Substitutions in a minibinder against F-box protein PP2-A13

The target is F-box protein PP2-A13, with the sequence: MYVFLTVANSMHVLFSENTSQIGMALSSKALVITGIDDRRYWTHMPTTESRFQSVAYLQQIWWFEVVGELDFCFPVGTYSLYFRVHLGKFSKRFGRRVCSTEHVHGWNKKPVRFQLSTSDGQNALSQCYLDEPGSWVLYHAGDFVSTNPGQALKLKFSMAQIDCTHTKGGLCVDSVLVYPKGFQQEKVVTGKISEMRSS

The starting binder is: SLTSKENISIGLRLLAPAIQKRIAGKAELKAAIKSKKEFRKAFFELFLEILAELQQAFKEEGANFTMQVYPTNN

Co-folded model of the target and the binder:
């Protein structure tokens, strides 16, 4: 038996009889997104393709930055953190999915930087070009290990492209997923691991 | 009414002791029960108890939540 808990339509938790581990999903509404309140940059888009019934759609922005955090006593194990995103605006017309990539731009100029850090000093830094238009993709931000289940582990995570030489746009941001390693069955992209460096 | 951030914070706070009870209870049942069949039954009953307590705790906090229960395959 397994259970999905939905908290305020902003967090899903997978809680299972068969494992001590859990899965979590955070809505884009639970993330800190630079410019989110400015409709020149972002709109909220209703859709059934999100478990949260809504995604944040980026029209265009110079400073692309999506940040989140979680503070939780994770059961012992290895977890993977992903950003669930989609290049291109989509809708349904006459029951058919229609996706437009006409306004998708800027993601081929510089890679998006992914970061995951934990309060016990674990850190992952990677980067990749967003280049899978028309489909949902899980971009892997990193893995972390919980070894002290009685202690809260504070996660900080981000996806960002803050090179102000060009705009970026046409991206849907759905959620952040934190699941036991190997649990996910959607398309996963893992970027190149970056060396330690500032910025 | 509570904001999304407040509901998430409450949910994480209530979930932590439920997970701990499952871990501790599993260990106790493993130590006490040698039969795999009897262990599985006892642990399933513990899990249902934990879910009922969690649901009641969310109600007492007035937090906005739903629970969807799915059977395992087999």
């Amino acid at each position: 038996m397994y259970v999905f808990l939905t908290v305020a339509n902003s967090m899903h938790v997978l809680f299972s009889e068969n494992t001590s581990q859990i899965g979590m999903a955070l809505s884009s509404k639970a993330l800190v997104i630079t410019g989110i309140d400015d409709r020149r940059y972002w709109t909220h888009m209703p859709t059934t393709e999100s478990r949260f019934q809504s995604v944040a759609y980026l029209q265009q922005i110079w400073w692309f930055e999506v940040v989140g955090e979680l503070d939780f006593c994770f059961p012992v194990g290895t977890y993977s953190l992903y950003f669930r995103v989609h290049l291109g605006k989509f809708s349904k017309r006459f029951g058919r999915r229609v996706c437009s990539t006409e306004h998708v731009h800027g993601w081929n100029k510089k890679p998006v930087r992914f970061q995951l850090s934990t309060s016990d000093g674990q850190n992952a830094l990677s980067q990749c070009y967003l280049d899978e238009p028309g489909s949902w993709v899980l971009y892997h931000a990193g893995d972390f290990v919980s070894t002290n289940p009685g202690q809260a582990l504070k996660l900080k995570f981000s996806m960002a492209q803050i090179d102000c030489t060009h705009t970026k746009g046409g991206l849907c941001v759905d959620s952040v997923l934190v699941y036991p390693k190997g649990f996910q069955q959607e398309k996963v992209v893992t970027g190149k691991i970056s060396e330690m460096r500032s910025s | 009414s509570l904001t999304s951030k407040e509901n998430i914070s409450i949910g994480l706070r209530l979930l932590a002791p439920a997970i701990q009870k499952r871990i501790a209870g599993k260990a106790e049942l493993k130590a006490a029960i040698k039969s795999k069949k009897e262990f599985r039954k006892a642990f399933f009953e513990l899990f249902l108890e934990i879910l009922a307590e969690l649901q009641q705790a969310f109600k007492e906090e007035g937090a906005n939540f739903t629970m969807q229960v799915y059977p395992t395959n087999n």

All structures here are computed rather than measured, and each change in binding reflects how a prediction model rates that variant's interface.

For the T66K/M67R mutant, predicted binding is far worse than for the starting design. Both positions lie in the binder's strand, where T66 makes a backbone hydrogen bond with target T6 and M67 rests against target V3 and L5. The mutant cannot be placed reliably, but a charged arginine plausibly suits those hydrophobic neighbors poorly. The starting design remains the current lead.

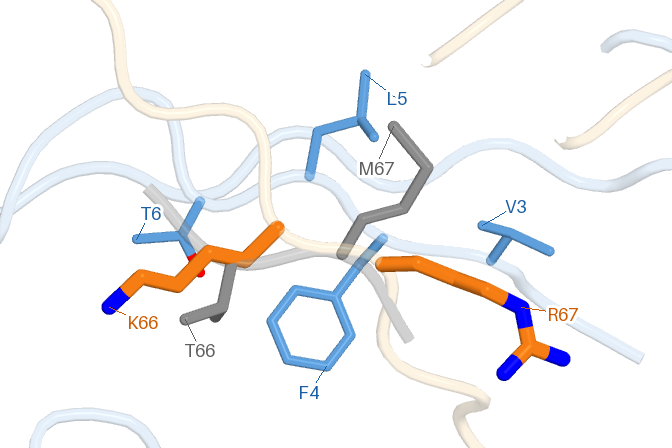
T66K and M67R beside target V3, F4, L5 and T6, with old side chains in gray, new ones in orange and target residues in blue. Here and below, any dashes link polar atoms that lie close in one sampled model; the description keeps to bonds found in a majority of the models.

Following F44V/L51F/T66S, the target is expected to be bound about as well as by the current lead, which stays. In the binder's second helix, position 44 loses its contact with target M1, and position 51 those with target V3 and F15, so these contacts appear dispensable. Binder S66 keeps the strand's bond to target T6, which uses only backbone atoms.

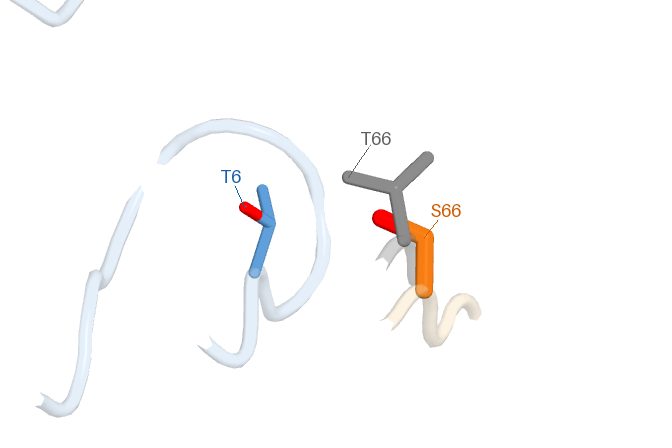
T66S beside target T6.

The likely effect of F43R/F44A/F65V is that binding gets much stronger. In the second helix, binder F43 merely leans on target E17, whereas the positive R43 forms a salt bridge with it. Binder A44 gives up the contact with target M1, but its backbone hydrogen-bonds to that same glutamate. In the strand, F65 only grazes the target, while V65, a residue that favors strands, settles against target L5 and V7. Charge pairing and a closer strand fit may both contribute, though their effects cannot be separated. This mutant becomes the current lead.

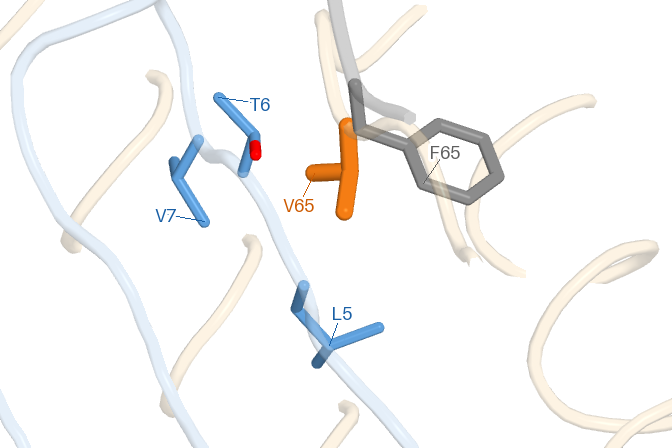
F65V beside target L5, T6 and V7.

The N7M/L15D/N64Y mutant's predicted affinity is far lower than the current lead's. In the lead, L15 of the first helix sits among target L5, V13, F15 and F72, and binder N64, in a loop, pairs its backbone with target A8. No dependable arrangement emerges for the mutant, which is dropped. Burying aspartate among hydrophobic side chains is costly, making L15D a reasonable suspect.

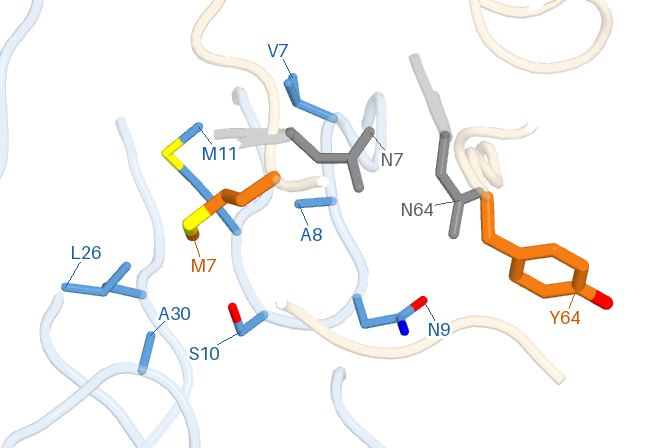
N7M and N64Y with target V7, A8, N9, S10 and M11.

For R40K/F58H, the modelled interface binds worse, and the lead is unchanged. Both positions belong to the second helix. Binder position 40 only skims target E17 with either residue. Binder F58 touches target L5, but the more polar histidine holds no lasting contact, and binder V65 also parts from that leucine. Poorer hydrophobic cover of the target strand may explain the decline.

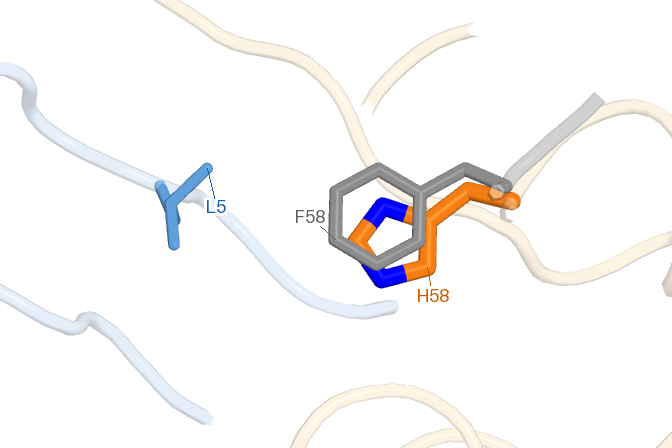
F58H beside target L5.

Following I8L/A44L, the target is predicted to be bound far worse than by the current lead. In the first helix, L8 keeps the contact with target M11 and adds target V7, while nearby binder L12 loses target M24. Binder L44 touches target M1 and E17 but lacks alanine's backbone hydrogen bond to the glutamate. That bond may matter, yet the contacts hardly explain so large a drop. Neither substitution is kept.

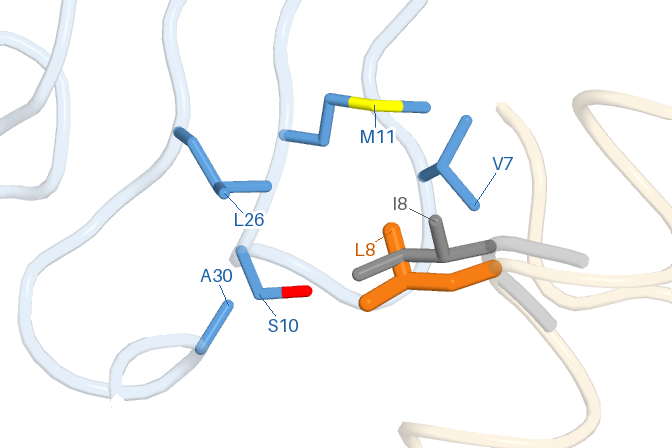
I8L with target V7, S10, M11, L26 and A30.

The expected effect of L15R/R43V/Y70F is much weaker binding, so the lead stands. The mutant has no trustworthy bound structure, leaving only the old contacts to reason from. L15R brings charge to the hydrophobic patch around target V13 and F72, and R43V removes the salt-bridge partner of target E17. Either could be damaging. Binder Y70 bonds to target Y2 through its backbone, as phenylalanine also could.

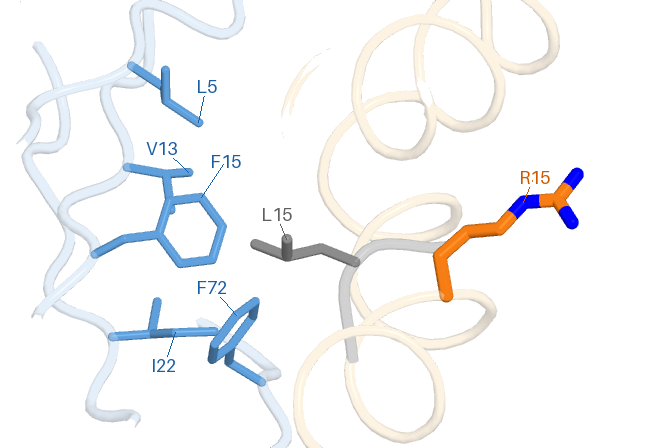
L15R with target L5, V13, F15, I22 and F72.

Compared with the current lead, L12V/N64M has lower computed affinity and is set aside. In the first helix, L12 reaches target M11, M24 and F72, whereas the shorter valine reaches only F72. Binder L15 and A16 lose hydrophobic contacts too. Since binder M64 preserves the backbone bond and contact with target A8, looser packing along the helix is the likelier cause.

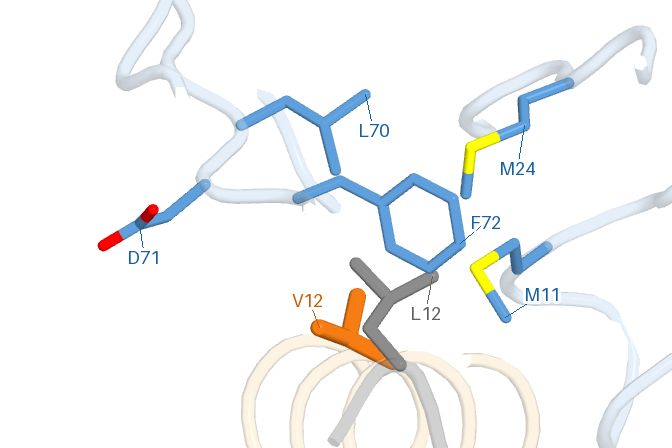
L12V with target M11, M24, L70, D71 and F72.

For I8L/L15E/F47I, binding is predicted to be far worse, and the lead is retained. In the lead, binder I8 touches target M11, and the ring of binder F47 spans target M1, V3, F15, S16 and E17. The mutant's placement is too uncertain to read contacts from. Glutamate again puts charge at the hydrophobic position 15, and isoleucine may cover less surface than the ring, but no single substitution can be blamed.

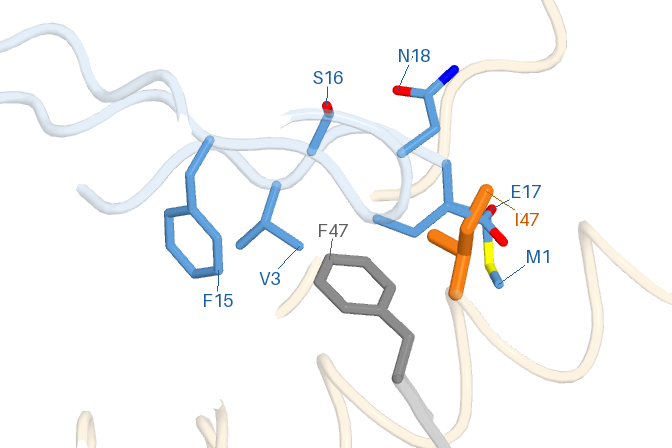
F47I, laid onto the earlier design's pose, with target M1, V3, F15, S16, E17 and N18.

Following S4D/R22Y, the target is expected to be bound better than by the current lead. Early in the first helix, S4 only brushes target A8 and S10, while D4 contacts both and hydrogen-bonds to the serine. Binder R22 bonds to the backbone of target S16, E17 and T19. Tyrosine keeps the E17 bond and adds contact with target F15, a natural partner for an aromatic ring. Elsewhere, binder Q20 gains a hydrogen bond to the backbone of target P149, and binder K26 gains one to target S20. Either substitution could account for the improvement, and both pass into the new lead.

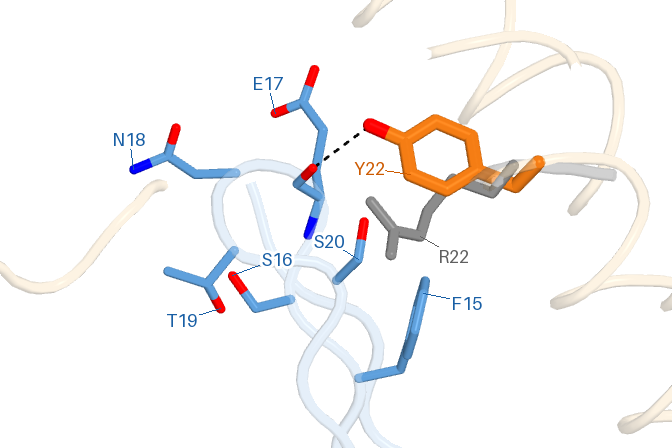
R22Y beside the target stretch from F15 to S20.

The predicted effect of A27K/P71F is that binding gets neither stronger nor weaker. Binder position 27, in the first helix, has no persistent target contact before or after. In the loop following the binder's strand, F71 lies against target M1, which proline scarcely reaches, but this seems to add little. The lead stays.

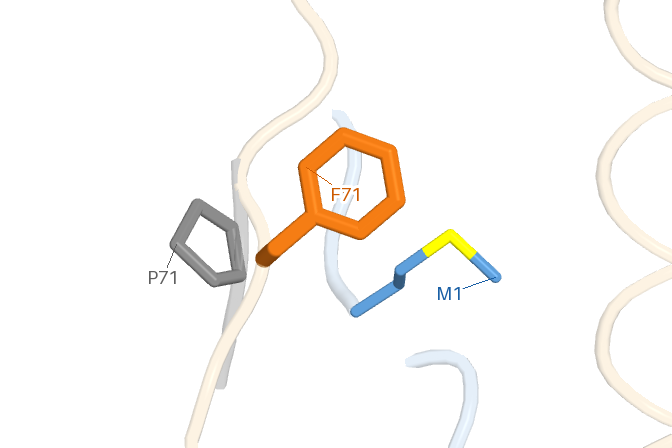
P71F beside target M1.

The D4N/Q20M mutant's modelled affinity is about the same as the current lead's, and it is not adopted. Binder N4 still touches target S10 but loses the hydrogen bond and the contact with target A8. Binder M20 replaces the hydrogen bond to target P149 with simple packing. Neither bond looks essential, although renewed contact between binder L12 and target M24 may compensate.

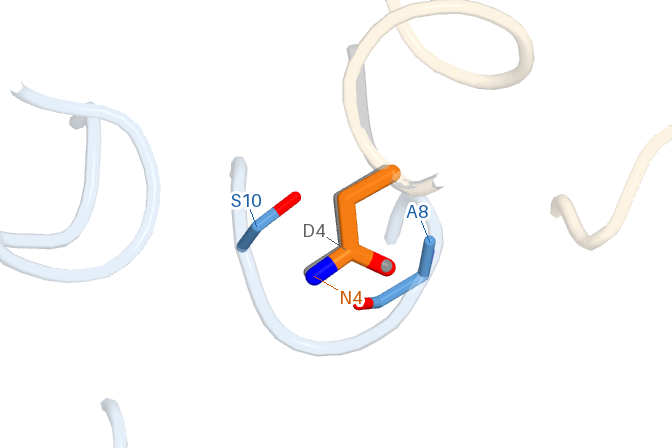
D4N beside target A8 and S10.

For L15Y/N64L, the computed interface binds worse, leaving the lead in place. Binder Y15 keeps leucine's contacts with target L5, V13 and F72 and adds target V3 and I22. Binder L64 retains the backbone bond to target A8, while binder D4 loses its bond to target S10. Wider contact need not mean a better fit: tyrosine's bulk or hydroxyl may sit awkwardly in this hydrophobic patch, though the contacts do not settle the cause.

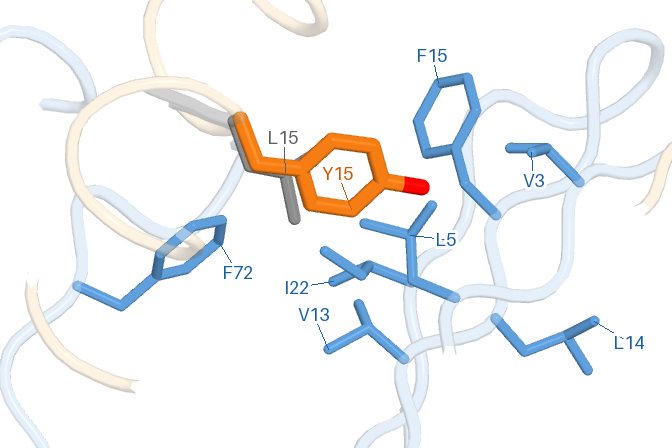
L15Y with target V3, L5, V13, F15, I22 and F72.

Following K36E/N64D/P71F, the target is predicted to be bound about as well as by the current lead, which is kept. The charge reversal at binder position 36, in the second helix, involves no stable target contact. Binder D64 maintains the backbone bond with target A8, suggesting that this bond depends little on the side chain. Binder F71 again meets target M1 without evident benefit.

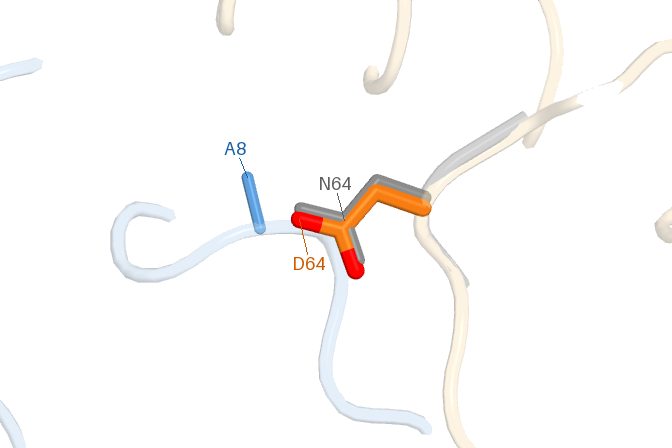
N64D beside target A8.

The expected effect of F47L/L51D/Q68W is that binding gets much weaker. Binder F47 touches target M1, Y2, V3, F15 and E17, but leucine retains only V3 and E17. Binder D51 loses leucine's contact with target V3, and binder A44 and L48 lose their links to target E17 and M1, respectively. In the strand, W68 keeps the backbone bond to target F4 and adds packing with target F4 and T6. Because losing position 51's contacts is tolerated in the L51F-containing mutant, the missing ring at 47 or the new charge at 51 is a more plausible cause. The mutant is discarded.

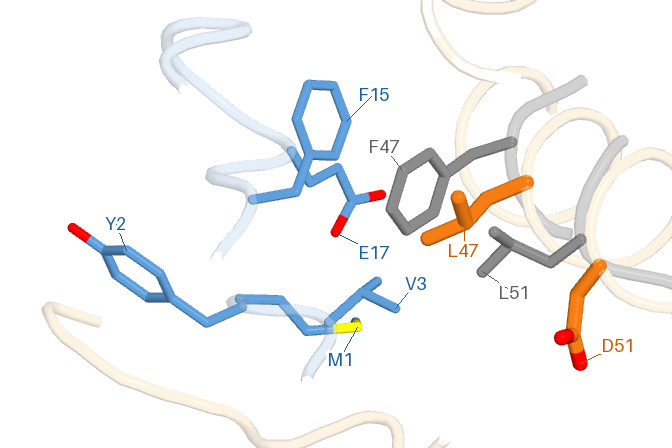
F47L and L51D with target M1, Y2, V3, F15 and E17.

The predicted affinity of R43D/M67V/P71D is lower than the current lead's, so it is not carried forward. Binder R43 forms a salt bridge with target E17 and a hydrogen bond with target N18. Aspartate loses both and sets a negative charge close to the glutamate. In the strand, the shorter V67 hardly reaches target V3 and L5, which methionine covers, while binder D71 gains contact with target M1. Repulsion and thinner strand packing may each play a part.

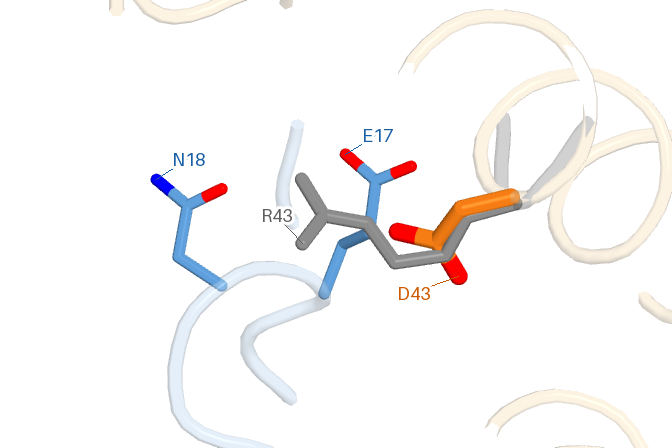
R43D beside target E17 and N18.

The best design overall carries S4D/R22Y/F43R/F44A/F65V and is predicted to bind far better than the start, with a confidently modelled interface. Its sequence is: SLTDKENISIGLRLLAPAIQKYIAGKAELKAAIKSKKEFRKARAELFLEILAELQQAFKEEGANVTMQVYPTNN

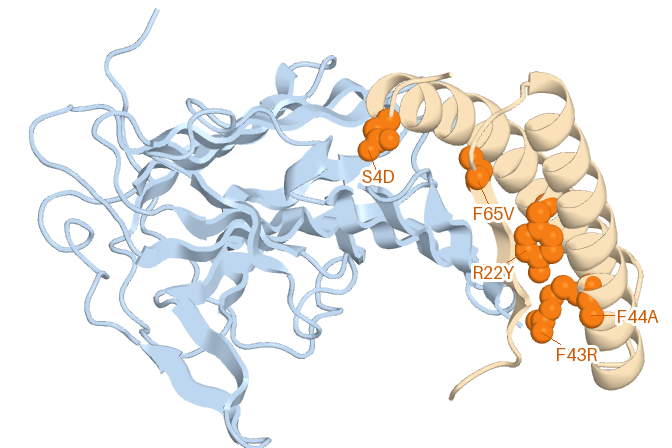
The whole final complex, with the target in pale blue, the binder in pale orange and side chains that differ from the start as orange spheres.

The predictions favor a binder that pairs a strand with the target's first strand and covers the adjoining hydrophobic surface with helices. Binder positions 64, 66, 68 and 70 supply backbone bonds to target A8, T6, F4 and Y2, and positions 64 and 66 tolerate at least conservative changes. Between them, valine at 65 and the longer methionine at 67 suit the row formed by target V3, L5 and V7.

In the helices, the predictions favor leucines at binder positions 12 and 15 against the patch around target M11, V13 and F72, and phenylalanines at 47 and 58. Around target E17, they favor a positive side chain at 43, a small one at 44 and tyrosine at 22, while aspartate or asparagine serves at position 4. The changes to avoid are charge at binder positions 15, 51 or 67, tyrosine at 15, smaller side chains at 12, 47 or 67, a polar ring at 58 and an acid at 43. Leucine at 8 also appears only in poorly rated mutants. Each of these preferences is inferred from substitutions made in combination.